# Designing a nanobody against an EthD family reductase

The target, a bacterial EthD family reductase: MIKATVFYPGEGRFDLGYYLNSHIPLLEKLMKPYGLVHVEVDRGIAGGGPGEAAPFAVMAHMVFDSIEDFEKASGAHDADLAADVKHFTDLEPIFQVSEIIR

The starting nanobody: QVQLQESGGGLVQAGGSLRLSCAVSGSGFRIHVVGWYRQAPGKQREFVASISSNGNTFYRDSVKGRFTISRDNAKNTVYLQMNSLKPEDTAVYYCNAIASRGGRPSFWKDYWGQGTQVTVSS

The predicted pose of the binder on its target:
Amino acid sequence: MIKATVFYPGEGRFDLGYYLNSHIPLLEKLMKPYGLVHVEVDRGIAGGGPGEAAPFAVMAHMVFDSIEDFEKASGAHDADLAADVKHFTDLEPIFQVSEIIR
Amino acid sequence: QVQLQESGGGLVQAGGSLRLSCAVSGSGFRIHVVGWYRQAPGKQREFVASISSNGNTFYRDSVKGRFTISRDNAKNTVYLQMNSLKPEDTAVYYCNAIASRGGRPSFWKDYWGQGTQVTVSS
């Protein structure tokens, strides 16, 4: 199984209400037919040292059975998901795809 | 590797119009969204308008009905028609593209132009 993670670094506008109630449901609707298994969303609360701010305001984790499924889902739907980002944030996302190895 | 060239900025009186252009190039990239942001002195950069590769358009509420974004695919150029300009529209306007590199897992990044100044006098 693989995990595609999006990180929203820094501080700035992030409308968590829109993200959870509109963006994530849109993502699930579009990507479930392409093998999306699971989505988790995290809000950053702290960094690694005492009193340090979290380096990422929000993270979202999307689990797919395979990288091939993820690539098909992204190819079909990236434009609409990318266009929706401005509705909830001006932060620039960082992406990583990982293998879930336990 | 994605290049954005803005043009069409300038000085205009309140109530006037300007048309901004953004020429977009990026061999080996897939362009998902092209749009405009603006930044006034002492303020954070804010979204203005965008158009997706599917043709869907999005606007900041304060510019709806006054600004129109459009695309000419033959010229790889996106336009922002700005009508009924107000002094509060004064800002540097940045073209933005959301694009991903072909032949890799589909990750998109923001790319930015240099900006063009729009000044609206009363």

The site combines a helical stretch of the target, from Phe70 to His87, with strand residues such as Phe95 and the loops around Glu11 and Glu92. Nanobody numbering is sequential along the chain. All structures and binding effects here come from computation, and none has been measured. Each step edits the incumbent, the best design so far, and is compared with it.

## CDR2 and the base of CDR3

Step 1. Basically, S53L/D110Y pushes predicted binding sharply upward. The starting design has no reliable placement on the target. Now Tyr110 in CDR3 rests against the target's Glu92 and Pro93, while Leu53 in CDR2 only grazes its Ala79. Replacing a carboxylate near Glu92 with a ring that can lie against proline plausibly helps, though the edits are not tested separately. Both carry forward.

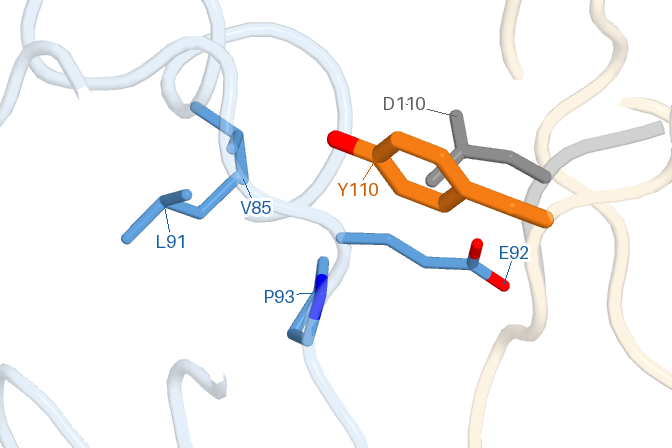
D110Y near the target's Val85, Leu91, Glu92 and Pro93, with the old side chain gray, the new one orange and target residues blue. Dashes in these pictures mark polar contacts in a single prediction; a bond that most other predictions lack is treated as absent in the text.

Step 2. For I98D, the entry is a large predicted improvement on the incumbent. Ile98 in CDR3 packs against the target's Ala82, whereas Asp98 forms a salt bridge with its Lys86. The binder's Tyr37 and Tyr110 also gain hydrogen bonds to that lysine, and its Arg45 pairs with the target's Glu92. Supplying a countercharge appears to organize a whole polar network. Asp98 stays.

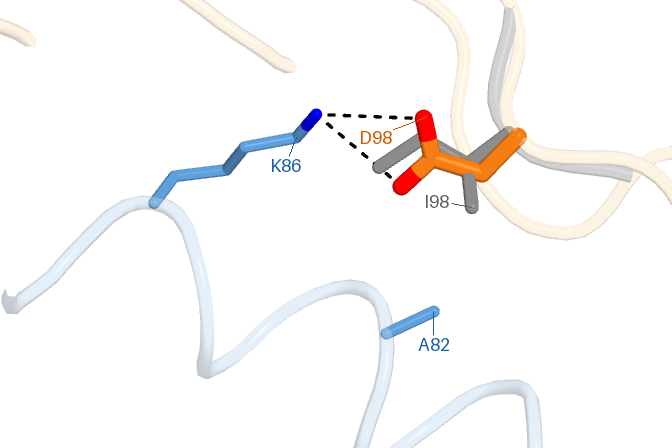
I98D beside the target's Ala82 and Lys86.

## CDR1 and its neighbouring loops

Step 3. The predicted binding outcome for V33I/F58L, against the incumbent, is a heavy loss. Val33 in CDR1 sits on the target's Ala82 and Ala83, and Phe58 in CDR2 lies against its Lys86 and His87. The variant has no dependable pose. Isoleucine may crowd the helix, or leucine may be a poor substitute for a flat ring. Both edits are dropped.

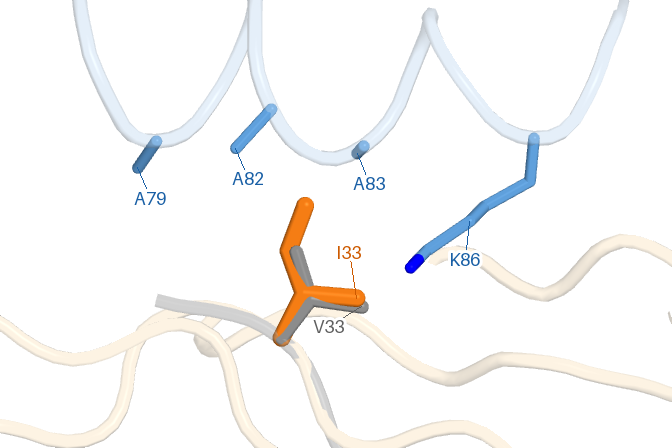
V33I laid onto the earlier pose, near the target's Ala79, Ala82, Ala83 and Lys86.

Step 4. With V33Y alone, modelled binding worsens greatly. Valine's contact with the two target alanines gives way to a complex that cannot be placed with confidence. Alanines let a partner come close to the helix backbone, so there is probably little room for a larger side chain. Val33 stays.

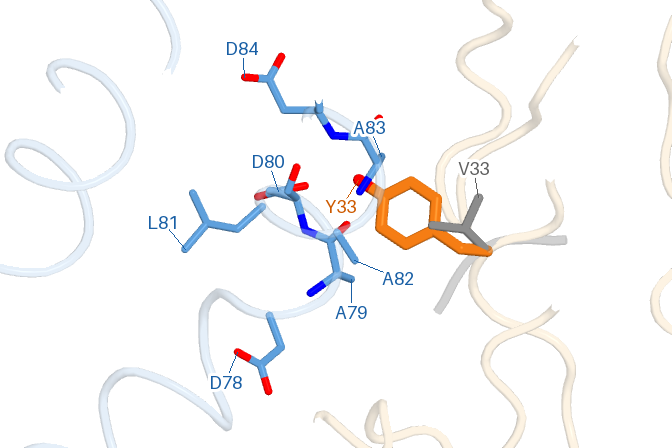
V33Y laid onto the earlier pose, against target residues Asp78 to Asp84.

Step 5. Following N56D/Y110Q, the complex shows severely impaired predicted binding and no settled arrangement. Asn56 in CDR2 has no stable contact to lose, but Tyr110 both bonds to the target's Lys86 and covers its Glu92 and Pro93. Glutamine can hydrogen-bond yet lacks the ring, making it the likelier cause, although the added charge at 56 could contribute. Neither is kept.

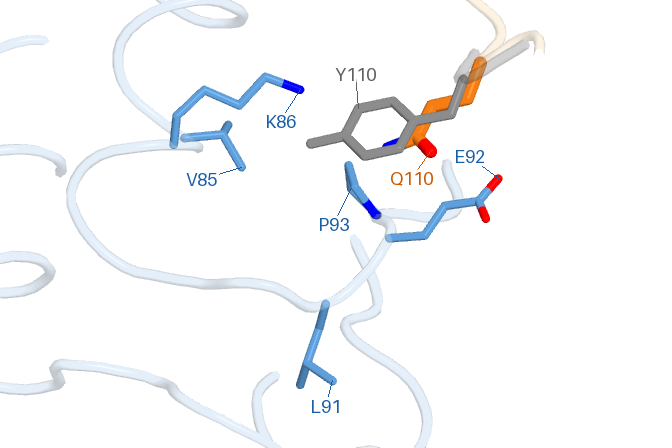
Y110Q laid onto the earlier pose, near the target's Lys86, Glu92 and Pro93.

## The tip of CDR3 and its flanks

Step 6. Think of F107Y as a major downgrade to predicted binding. The binder's Phe107 nestles among the target's Ala4, Phe70 and Phe95, while Tyr107 holds no lasting contact. The pose shifts: the binder's Phe47 and Ser50 reach the target's His87 and Ala83, but its Tyr37 loses the hydrogen bond to Lys86, and its His32 and Gln44 lose their holds on Ala79 and Glu11. This nonpolar pocket apparently cannot accommodate an added hydroxyl. Phe107 stays.

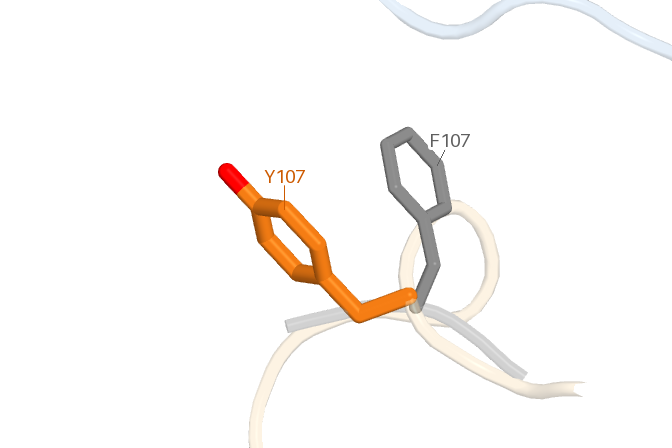
F107Y with the old binder laid onto the new pose, where no target residue is close enough to draw.

Step 7. Basically, R30Y/D98K drives expected binding steeply downward, leaving no credible pose. Arg30 in CDR1 merely brushes the target's Gly75, whereas Asp98 pairs with its Lys86. Lysine at 98 would replace attraction with repulsion, a likely explanation, though the edit at 30 cannot be excluded. The incumbent stands.

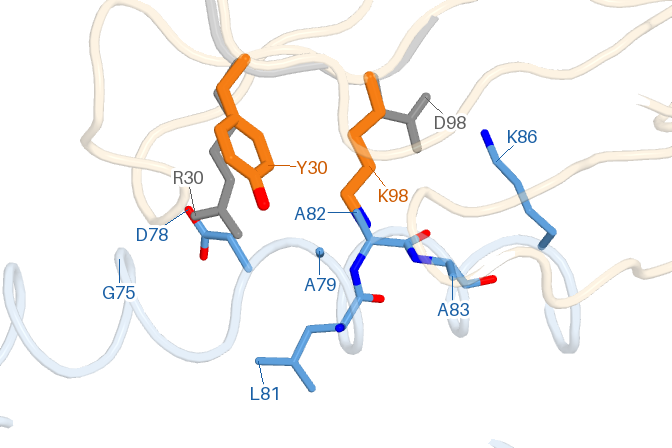
R30Y/D98K laid onto the earlier pose, with the target's Gly75, Ala82 and Lys86.

Step 8. The entry for S106M/W108L is a large predicted regression from the incumbent. In CDR3, Ser106 makes only glancing contacts, while Met106 reaches the target's Ile67, Glu71 and Val97 and makes a backbone hydrogen bond with its Ser74. The binder's Arg60 also gains a salt bridge to the target's Asp90. However, Trp108 spans the target's Asp78, Leu81, Ala82 and Phe95, and Leu108 keeps only Asp78. Losing that broad nonpolar cover probably outweighs the gains, and the pair is discarded.

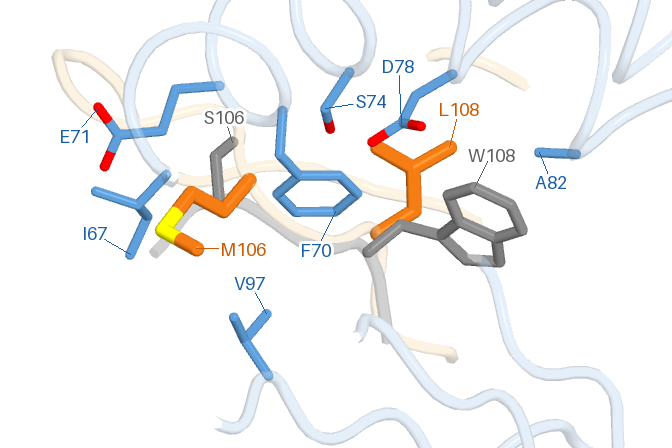
S106M/W108L with the target's Ile67, Glu71, Ser74, Asp78, Ala82 and Val97.

Step 9. For R104K/S106I, the computed binding outcome against the incumbent is a gain. Lys104 leans on the target's Glu71 just as arginine does. Ile106 replaces serine's light touch with packing against the target's Phe70 and Val97. Nearby, the binder's Pro105 settles onto Gly75, and its Phe107 gains backbone hydrogen bonds with Ser74 and Asp78. A branched hydrophobic side chain may seat the loop better, though the credit cannot be divided. Both edits join the incumbent.

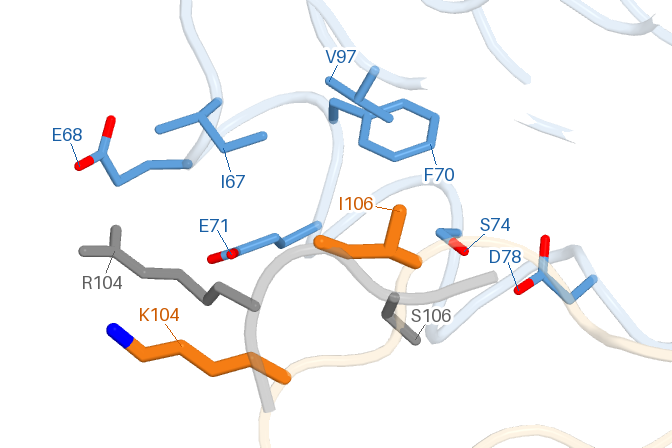
R104K/S106I near the target's Phe70, Glu71, Ser74 and Val97.

Step 10. With D98N/F107W, predicted binding worsens drastically, and no trustworthy pose remains. Asn98 lacks the charge for a salt bridge to the target's Lys86. Tryptophan may overfill the pocket where Phe107 meets the target's Ala4, Met62, Phe70 and Phe95, and like tyrosine it adds both bulk and a polar group. Either edit could be responsible, and neither is retained.

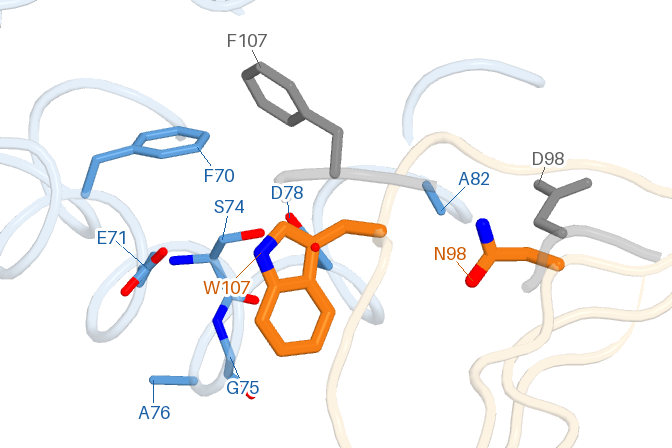
D98N/F107W laid onto the earlier pose, with the target's Phe70, Ser74, Asp78 and Ala82.

Step 11. Following F58D/I106V, modelled binding is badly impaired and the placement becomes uncertain. Asp58 removes the ring lying against the target's Lys86 and His87, and Val106 shortens the side chain touching its Phe70 and Val97. Since even serine at 106 supports a pose, suspicion falls more on 58, where a negative charge may not replace aromatic packing. The incumbent is unchanged.

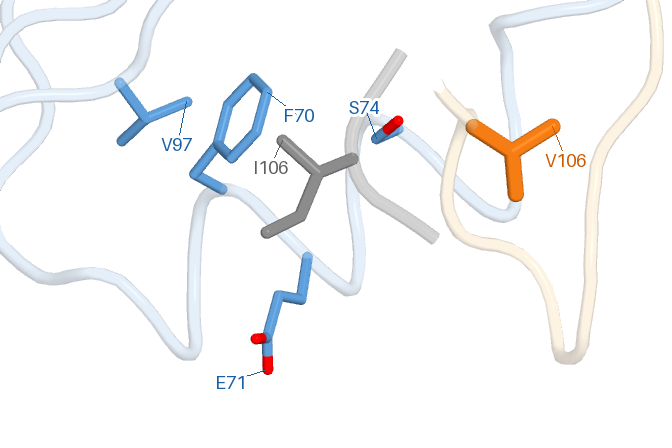
I106V laid onto the earlier pose, near the target's Phe70, Glu71, Ser74 and Val97.

## The loops along the helical face

Step 12. Think of N96Y/D98H as a steep downgrade in predicted binding. In CDR3, Asn96 hydrogen-bonds to the target's Lys86 and Asp98 balances its charge. With rings at both positions, the binder finds no convincing pose. Crowding and the missing carboxylate are both plausible causes, so the compact pair stays.

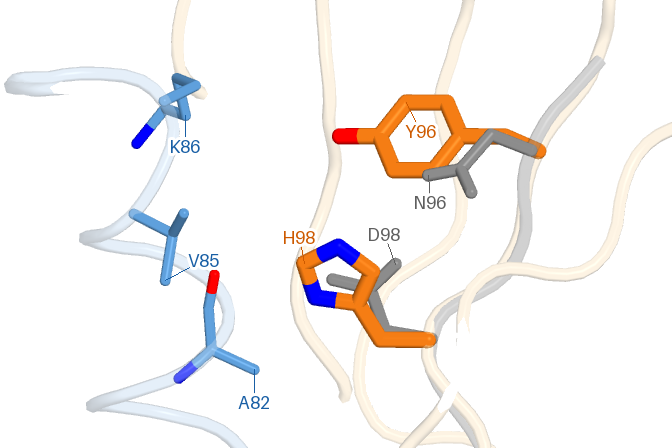
N96Y/D98H beside the target's Ala82, Val85 and Lys86.

Step 13. Basically, V33K/P105N sends computed binding far downward, with no reliable complex. Lys33 would put a long, charged side chain where valine meets the target's Ala82 and Ala83, close to its Lys86. Asn105 removes the rigid proline resting on the target's Gly75. This step alone cannot separate the two effects, and both edits are set aside.

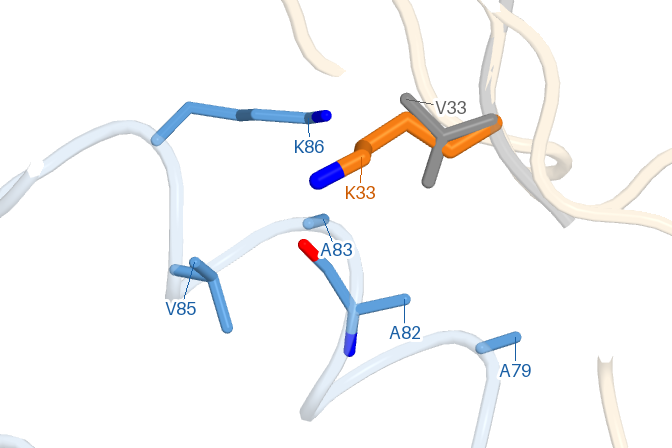
V33K laid onto the earlier pose, near the target's Ala82, Ala83 and Lys86.

Step 14. H32W/W108V goes down as a large predicted regression from the incumbent, without a secure pose. His32 in CDR1 lies on the target's Asp78 and Ala79, where tryptophan may be too bulky. Valine at 108, like leucine, probably cannot cover the surface from the target's Asp78 to its Phe95. Their separate effects are unknown, and neither carries forward.

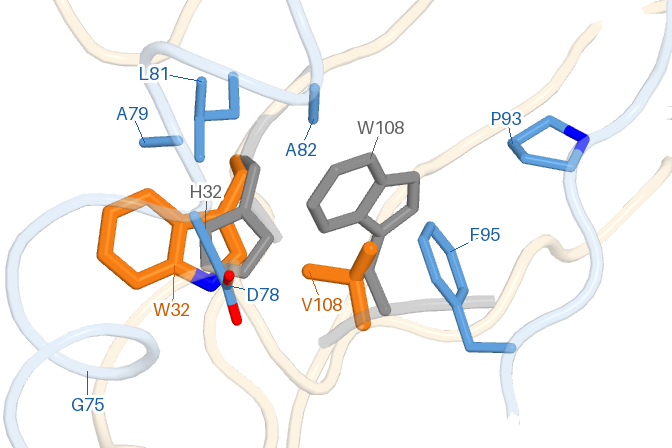
H32W/W108V laid onto the earlier pose, with the target's Asp78, Ala79, Leu81, Ala82 and Phe95.

Step 15. The predicted outcome for P105H/Y110H, compared with the incumbent, is a severe loss of binding. Pro105 contacts the target's Gly75 and Tyr110 links its Lys86, Glu92 and Pro93, but the variant has no well-defined pose. Histidine's shorter reach may prevent it from both packing and bonding as tyrosine does, though position 105 could share the blame. Both are rejected.

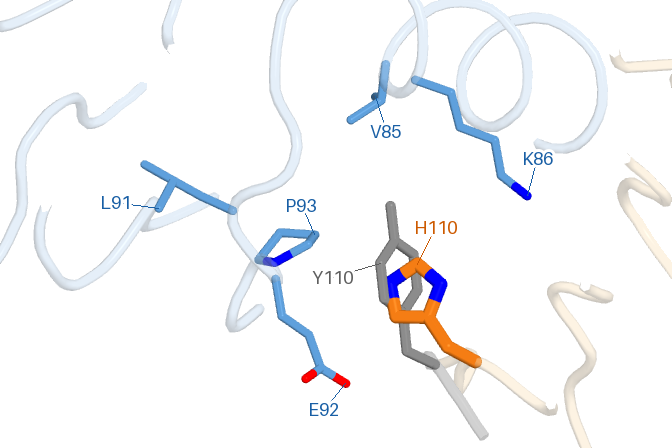
Y110H near the target's Lys86, Glu92 and Pro93.

Step 16. With P105N alone, predicted binding holds about level. Asn105 keeps proline's contact with the target's Gly75, adds Glu71 and Ser74, and makes a backbone hydrogen bond with Ser74. The binder's Phe107 gains the target's Val97, while its Lys104 loses Glu71. These changes seem to cancel, and the incumbent stays. This tolerance also points to V33K as the main problem in step 13.

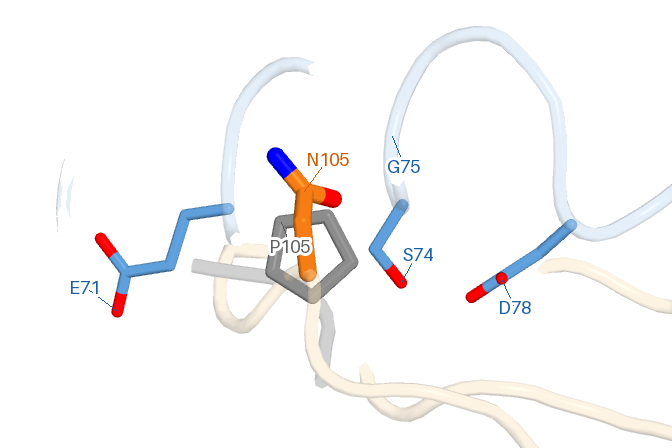
P105N beside the target's Glu71, Ser74, Gly75 and Asp78.

## What the target wants

The best design carries S53L/I98D/R104K/S106I/D110Y. Its modelled interface is confident, and it is predicted to bind far better than the start.

Its sequence: QVQLQESGGGLVQAGGSLRLSCAVSGSGFRIHVVGWYRQAPGKQREFVASISLNGNTFYRDSVKGRFTISRDNAKNTVYLQMNSLKPEDTAVYYCNADASRGGKPIFWKYYWGQGTQVTVSS

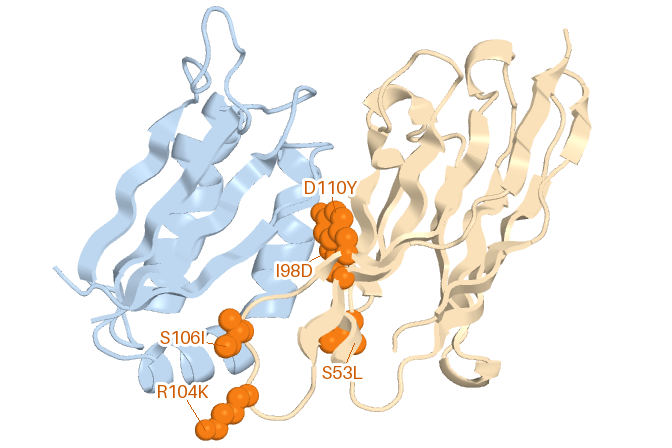
The whole final complex, with the target pale blue, the binder pale orange and side chains that differ from the start as orange spheres.

The predictions favor surrounding the target's Lys86 with a carboxylate at binder position 98, hydrogen-bonding partners at 37, 96 and 110, and phenylalanines at 47 and 58. Tyr110 also covers the target's Glu92 and Pro93, while framework residues Arg45 and Trp112 make polar bonds to that glutamate.

At the CDR3 tip, they favor hydrophobic shape: phenylalanine at 107 for the pocket, tryptophan at 108 across the target's Leu81 and Phe95, and probably isoleucine at 106. Position 105 accepts proline or asparagine, while the target's helix alanines suit a small valine at 33.

The clearest things to avoid are bulk or positive charge at 33 and a hydroxyl on the ring at 107. Giving up Asp98, Phe58, Trp108 or Tyr110 also looks costly in the predictions, though that evidence comes mostly from paired edits.